Editing a nanobody against a Bacillus glycosyltransferase

The target was a family 2 glycosyltransferase from the Bacillus subtilis group, possibly just one domain of the protein. Its site consisted mostly of loops, bordered by helix and strand, and mixed charged, polar and hydrophobic side chains.

Target sequence: MYKPCDKKTIVSFTMVKNEADIIEVFIRYNLKFLDHMFISINRPNDETRTILQNLLNEGLPITLWEDDDPSFEQNKKTTEAYHKISKEFNFDAIIFWTPMSLYMEI

Starting nanobody, 115 residues: QVQLQESGGGLVQAGGSLRLSCAASGSVSSDNTMTWYRQAPGKQREWVATMTRSGRINYASSVEGRFTLSRDNAKNTVYLQMNSLKPEDTAVYYCNLYQDDGTYWGQGTQVTVSS

Every structure and binding effect described here, however believable, came from computation rather than measurement. Residues are numbered sequentially along each chain, without an antibody numbering scheme.

At the start, the nanobody's CDR1 loop met the target's Lys7, and CDR2 spanned target residues including Thr9, Asp35 and Asn90. CDR3 and the adjoining framework lay against the target's Glu58 to Pro61. Each trial edited the nanobody and was compared with the reference, meaning the best design up to that point.

1. Threonine 103 in CDR3 was changed to isoleucine. The threonine had hydrogen-bonded to the backbone of target Glu58 and rested against Gly59. The edit was predicted to destabilize the complex, and no reliable binding arrangement emerged. Isoleucine branches like threonine but lacks its hydroxyl, so the loss of a polar contact was a likely cause.

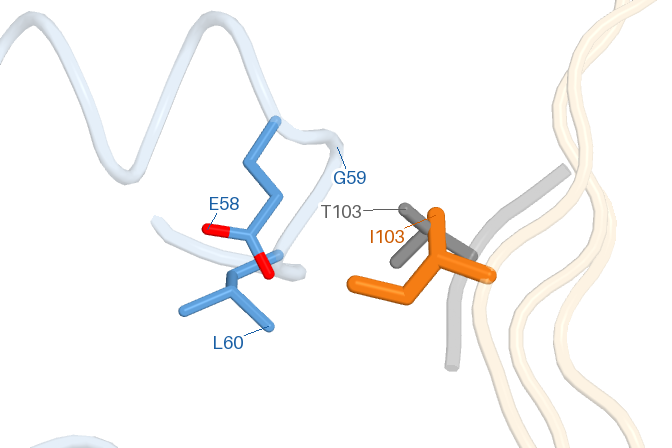
Threonine 103 to isoleucine near target Glu58, Gly59 and Leu60, with the old side chain gray, the new one orange and target residues blue. Only one of the repeated predictions is pictured each time, with dashes for its possible hydrogen bonds; the text goes by what most predictions agree on, which may be fewer bonds.

2. The same threonine 103 to isoleucine edit was combined with threonine 52 to serine and serine 54 to tyrosine in CDR2. Both old CDR2 residues had hydrogen-bonded to target Thr9, and Ser54 also lay against Lys7 and Lys8. Predicted affinity fell. The nanobody's placement was uncertain, and since Ile103 had already been unfavorable alone, little could be learned about the other edits.

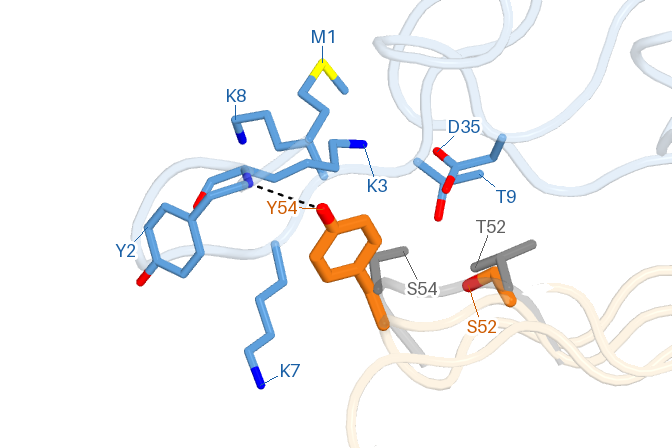
Serine 54 to tyrosine and threonine 52 to serine, near target Lys7, Lys8, Thr9 and Asp35.

3. Three CDR2 edits came together: threonine 52 to lysine, serine 54 to tyrosine and isoleucine 57 to valine. The first two replaced hydrogen-bond partners of target Thr9, while Ile57 had bonded to target Asn90 through its backbone. The set was predicted to be harmful, with no dependable model of the interface. Valine retains the backbone groups, so disruption around Thr9 seemed the likelier explanation.

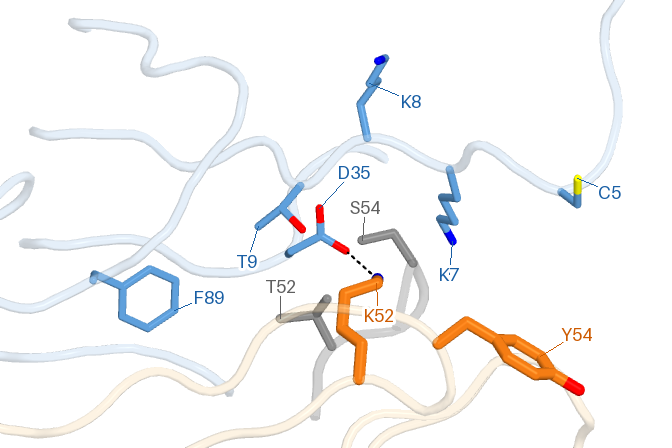
Threonine 52 to lysine and serine 54 to tyrosine, near target Lys7, Lys8, Thr9 and Asp35.

4. This trial changed threonine 52 to arginine, arginine 53 to glycine and arginine 56 to tyrosine. Thr52 had bonded to target Thr9, and Arg53 to Asp35 and the backbones of Leu31 and Leu34. Arg56 had paired with target Asp92 and touched Thr9 and Asn90. Predicted affinity dropped, and the binding geometry was unresolved. Disturbing so many polar contacts at once may have cost too much.

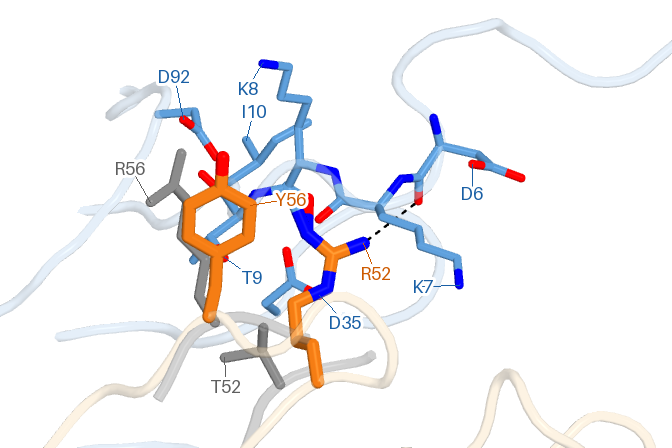
Threonine 52 to arginine and arginine 56 to tyrosine, near target Thr9, Asp35 and Asp92.

5. Aspartate 31 in CDR1 went to threonine, serine 54 to isoleucine and arginine 56 to asparagine. Asp31 and Arg56 had formed salt bridges with target Lys7 and Asp92, respectively, and Ser54 had bonded to Thr9. The combination was predicted to destabilize the complex. No trustworthy structure resulted, perhaps because two charges and the serine's hydroxyl disappeared together.

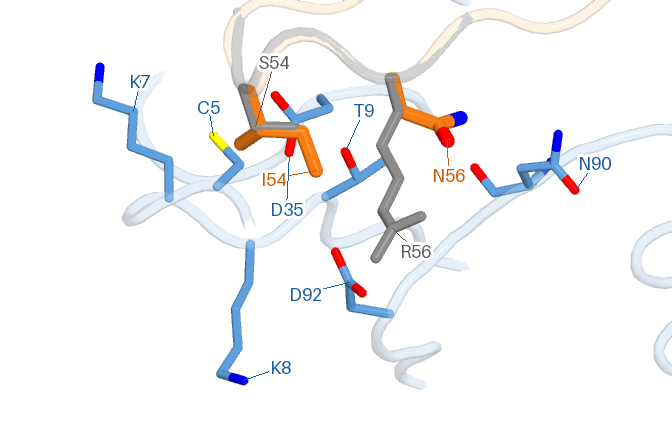
Serine 54 to isoleucine and arginine 56 to asparagine, overlaid on the reference pose near target Lys7, Thr9 and Asp92.

6. Threonine 52 was changed to tyrosine, and tyrosine 59 to histidine. Thr52 had hydrogen-bonded to target Thr9, whereas Tyr59 only grazed target Glu88. Predicted affinity rose sharply, and this design became the reference. The new Tyr52 lay against the target's Thr9, Asp35 and His36 and hydrogen-bonded to His36; His59 made no lasting contact. A broad ring with a polar tip plausibly suited this polar patch, although neither edit was tested alone.

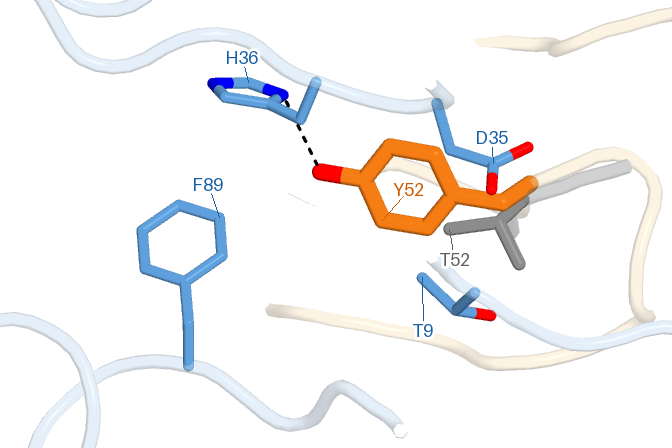
Threonine 52 to tyrosine, near target Thr9, Asp35, His36 and Phe89.

7. The edits were tyrosine 52 to arginine, arginine 53 to methionine and serine 54 to glutamate. Tyr52 had bonded to target His36, Arg53 to Asp35 and nearby backbone, and Ser54 to Thr9. They were predicted to be very harmful, leaving the nanobody without a clear placement. Three neighboring polar contacts were at stake, so the blame could not be divided.

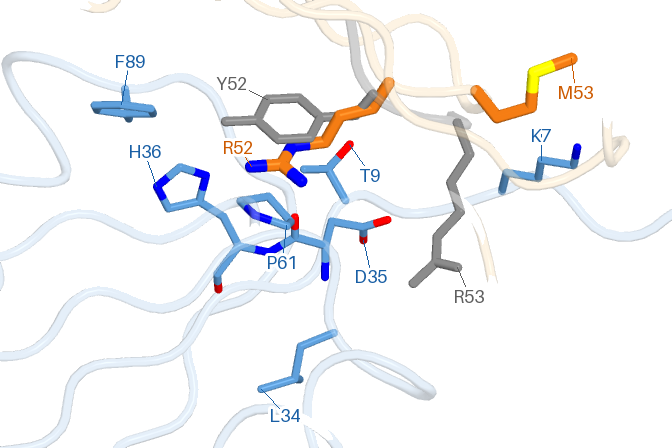
Tyrosine 52 to arginine and arginine 53 to methionine, overlaid on the reference pose near target Thr9, Leu34, Asp35 and His36.

8. Serine 30 went to asparagine, serine 54 to lysine and isoleucine 57 to glutamate. Ser30 had brushed target Lys7, Ser54 had touched Lys7 and bonded to Thr9, and Ile57's backbone had bonded to Asn90. Predicted affinity fell steeply. Asn30 found no steady partner, Lys54 kept only the Lys7 contact, and Glu57 scarcely reached Asn90. The nanobody's Tyr52 also left Thr9, and its Asn58 lost a hydrogen bond to Asn90, suggesting that CDR2 had loosened as a whole.

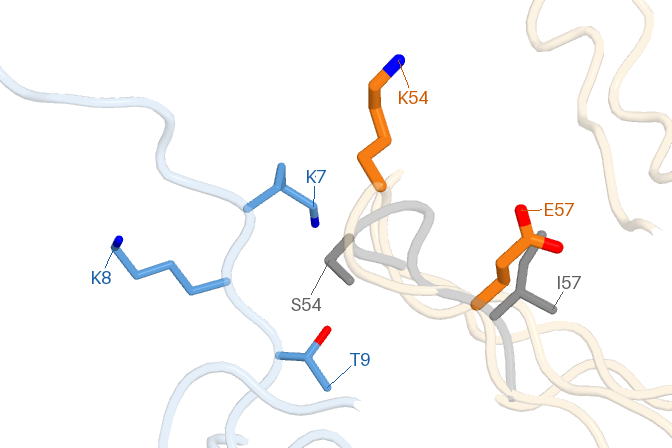
Serine 54 to lysine and isoleucine 57 to glutamate, with target Lys7, Lys8 and Thr9.

9. Serine 54 to valine was paired with tyrosine 98 to arginine in CDR3. Ser54 had bonded to target Thr9, and Tyr98 had rested on target Leu60 and Pro61. The pair was predicted to destabilize the complex severely, and its contacts could not be established. Valine has no hydroxyl, and a charged arginine is a poor match for a hydrophobic surface; either could have contributed.

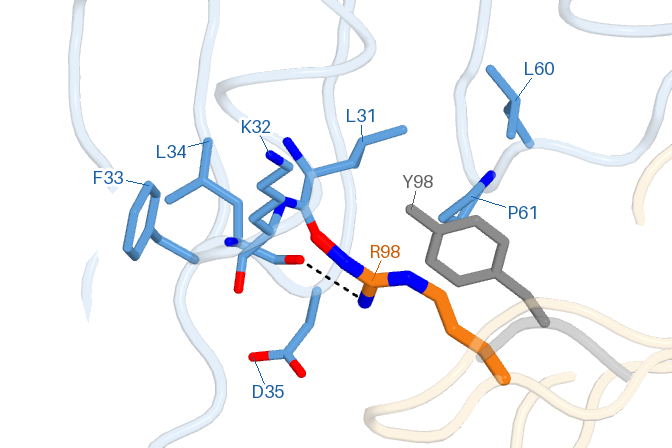
Tyrosine 98 to arginine, near target Leu31, Leu60 and Pro61.

10. Serine 30 became arginine, and tyrosine 52 became tryptophan. Ser30 had made a glancing contact with target Lys7, while Tyr52 covered Thr9, Asp35 and His36. Predicted affinity fell a long way. Arg30 made no consistent contact, and Trp52 reached target Phe89 as well but lacked the His36 hydrogen bond. Elsewhere, the nanobody's Thr103 gained contact with Gly59, its Asn58 lost a bond to Asn90, and its Trp105 stopped leaning on Glu58. Extra ring area apparently did not compensate, though Arg30 may have shared the blame.

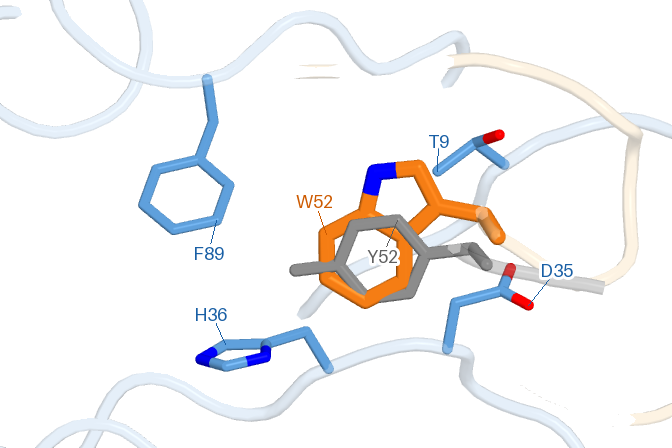
Tyrosine 52 to tryptophan, near target Thr9, Asp35, His36 and Phe89.

11. Arginine 56 alone was changed to threonine. It had formed a salt bridge with target Asp92 and lain across Thr9, Asn90 and Phe91. The edit was predicted to be helpful and was carried into a new reference. Thr56 gave up the salt bridge and the Phe91 contact, still touched Thr9 and Asn90, and added a hydrogen bond to Thr9. A compact side chain with a well-placed hydroxyl may have been worth more than a flexible ion pair.

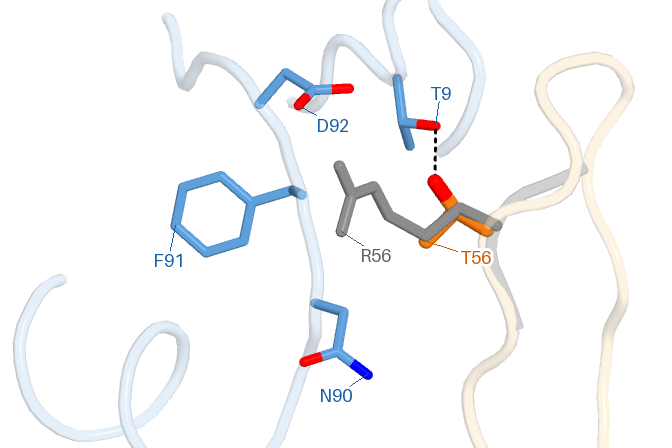
Arginine 56 to threonine, near target Thr9, Asn90, Phe91 and Asp92.

12. The only edit was tyrosine 52 to lysine, replacing the ring that covered target Thr9, Asp35 and His36. Predicted affinity dropped sharply, and no convincing interface formed. Lysine might have paired with Asp35, but its thin, flexible chain probably could not replace the tyrosine's packing and its hydrogen bond to His36.

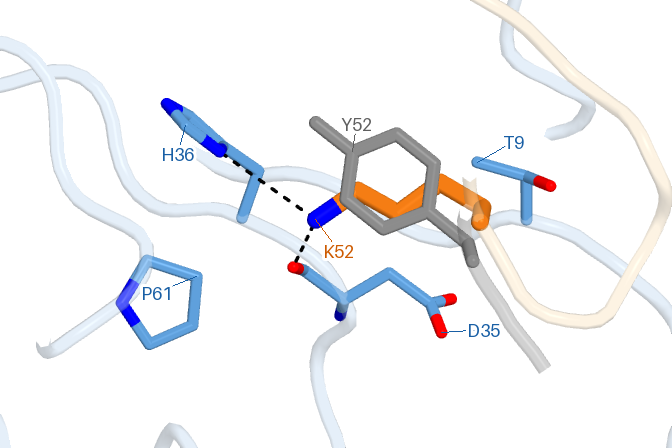
Tyrosine 52 to lysine, near target Thr9, Asp35, His36 and Pro61.

13. Tyrosine 52 went to arginine, serine 54 to valine and threonine 103 to arginine. The old residues had hydrogen-bonded to the target's His36, Thr9 and Glu58 backbone, respectively. Together the edits were predicted to be highly harmful. The nanobody's position was ambiguous, plausibly because both CDR2 and CDR3 had lost anchoring hydroxyls.

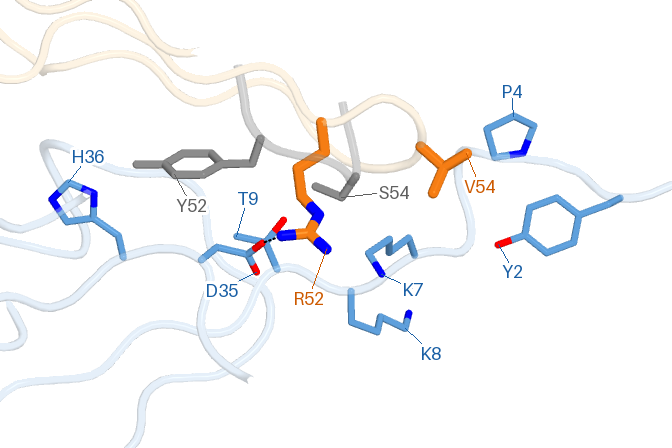
Tyrosine 52 to arginine and serine 54 to valine, near target Lys7, Lys8, Thr9, Asp35 and His36.

14. Tyrosine 52 to arginine was combined with serine 54 to threonine and isoleucine 57 to leucine. These positions had bonded to the target's His36, Thr9 and Asn90, in that order. The trio was predicted to destabilize the complex greatly and gave no reliable geometry. The edits at 54 and 57 were conservative, making the missing tyrosine the leading suspect, without proving it.

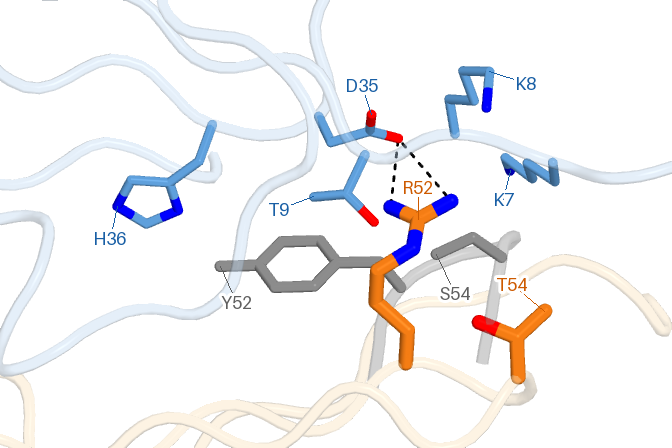
Tyrosine 52 to arginine and serine 54 to threonine, near target Lys7, Lys8, Thr9, Asp35 and His36.

15. This trial changed tyrosine 52 to leucine and asparagine 58 to isoleucine. Tyr52 had bonded to target His36, while Asn58 had touched target Phe89 and bonded to both the backbone and side chain of Asn90. Predicted affinity plunged, and the contacts remained undetermined. Neither new side chain can form hydrogen bonds, which probably made them poor substitutes here.

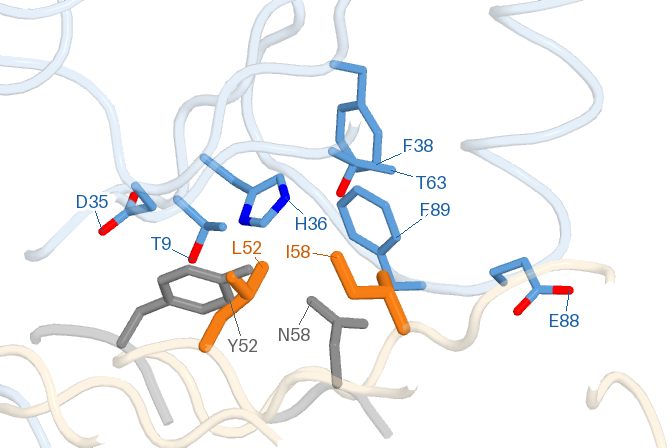
Asparagine 58 to isoleucine and tyrosine 52 to leucine, near target Thr9, Asp35, His36 and Phe89.

16. Arginine 53 became proline, and in CDR3 asparagine 96 became glutamine and aspartate 101 became glycine. Arg53 had touched target Lys7 and paired with Asp35, Asn96 had skimmed Glu58 and Gly59, and Asp101 had no regular partner. The edits were predicted to stabilize the complex, and all three were kept. Pro53 only brushed Lys7 and Asp35, and Gly101 grazed target Arg28. Gln96 lay against target Gly59 and bonded to its backbone, while the nanobody's Thr103 gained packing on Glu58. Glutamine's longer reach or a stiffer CDR2 may have outweighed the lost salt bridge, but no edit was isolated.

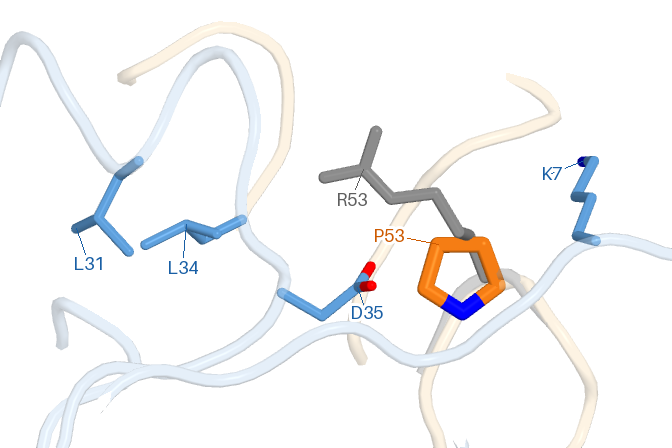
Arginine 53 to proline, near target Lys7, Leu31, Leu34 and Asp35.

The design from trial 16 was the best overall, carrying Tyr52, Pro53, Thr56, His59, Gln96 and Gly101. Its predicted affinity was far above that of the starting nanobody, and its interface was modelled with confidence.

Final sequence: QVQLQESGGGLVQAGGSLRLSCAASGSVSSDNTMTWYRQAPGKQREWVATMYPSGTINHASSVEGRFTLSRDNAKNTVYLQMNSLKPEDTAVYYCQLYQDGGTYWGQGTQVTVSS

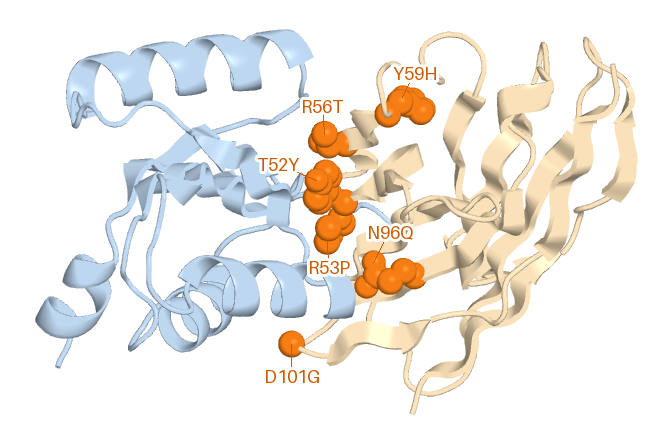
The whole final complex, with the target pale blue, the nanobody pale orange and side chains that differ from the start as orange spheres.

For this target, the predictions favored a CDR2 rich in uncharged hydrogen-bonding groups. They preferred tyrosine at nanobody position 52, covering target Thr9 and Asp35 and bonding to His36. Small hydroxyl side chains, Ser54 and Thr56, converged on target Thr9, while Asn58 and the backbone of Ile57 held target Asn90. Around the target's Glu58 to Pro61, the favored design used polar Gln96, Thr103 and Trp105 groups to bond to the backbone, with the Tyr98 ring on Leu60 and Pro61. The nanobody's Asp31 kept its salt bridge to Lys7, whereas the arginine bridges to Asp35 and Asp92 appeared dispensable.

The clearest edits to avoid, by these predictions, were lysine in place of Tyr52 and isoleucine in place of Thr103, each unfavorable on its own. Every design that replaced Ser54, Ile57, Asn58 or Tyr98 also fared worse, but always alongside other edits, so the case for keeping those residues was less direct.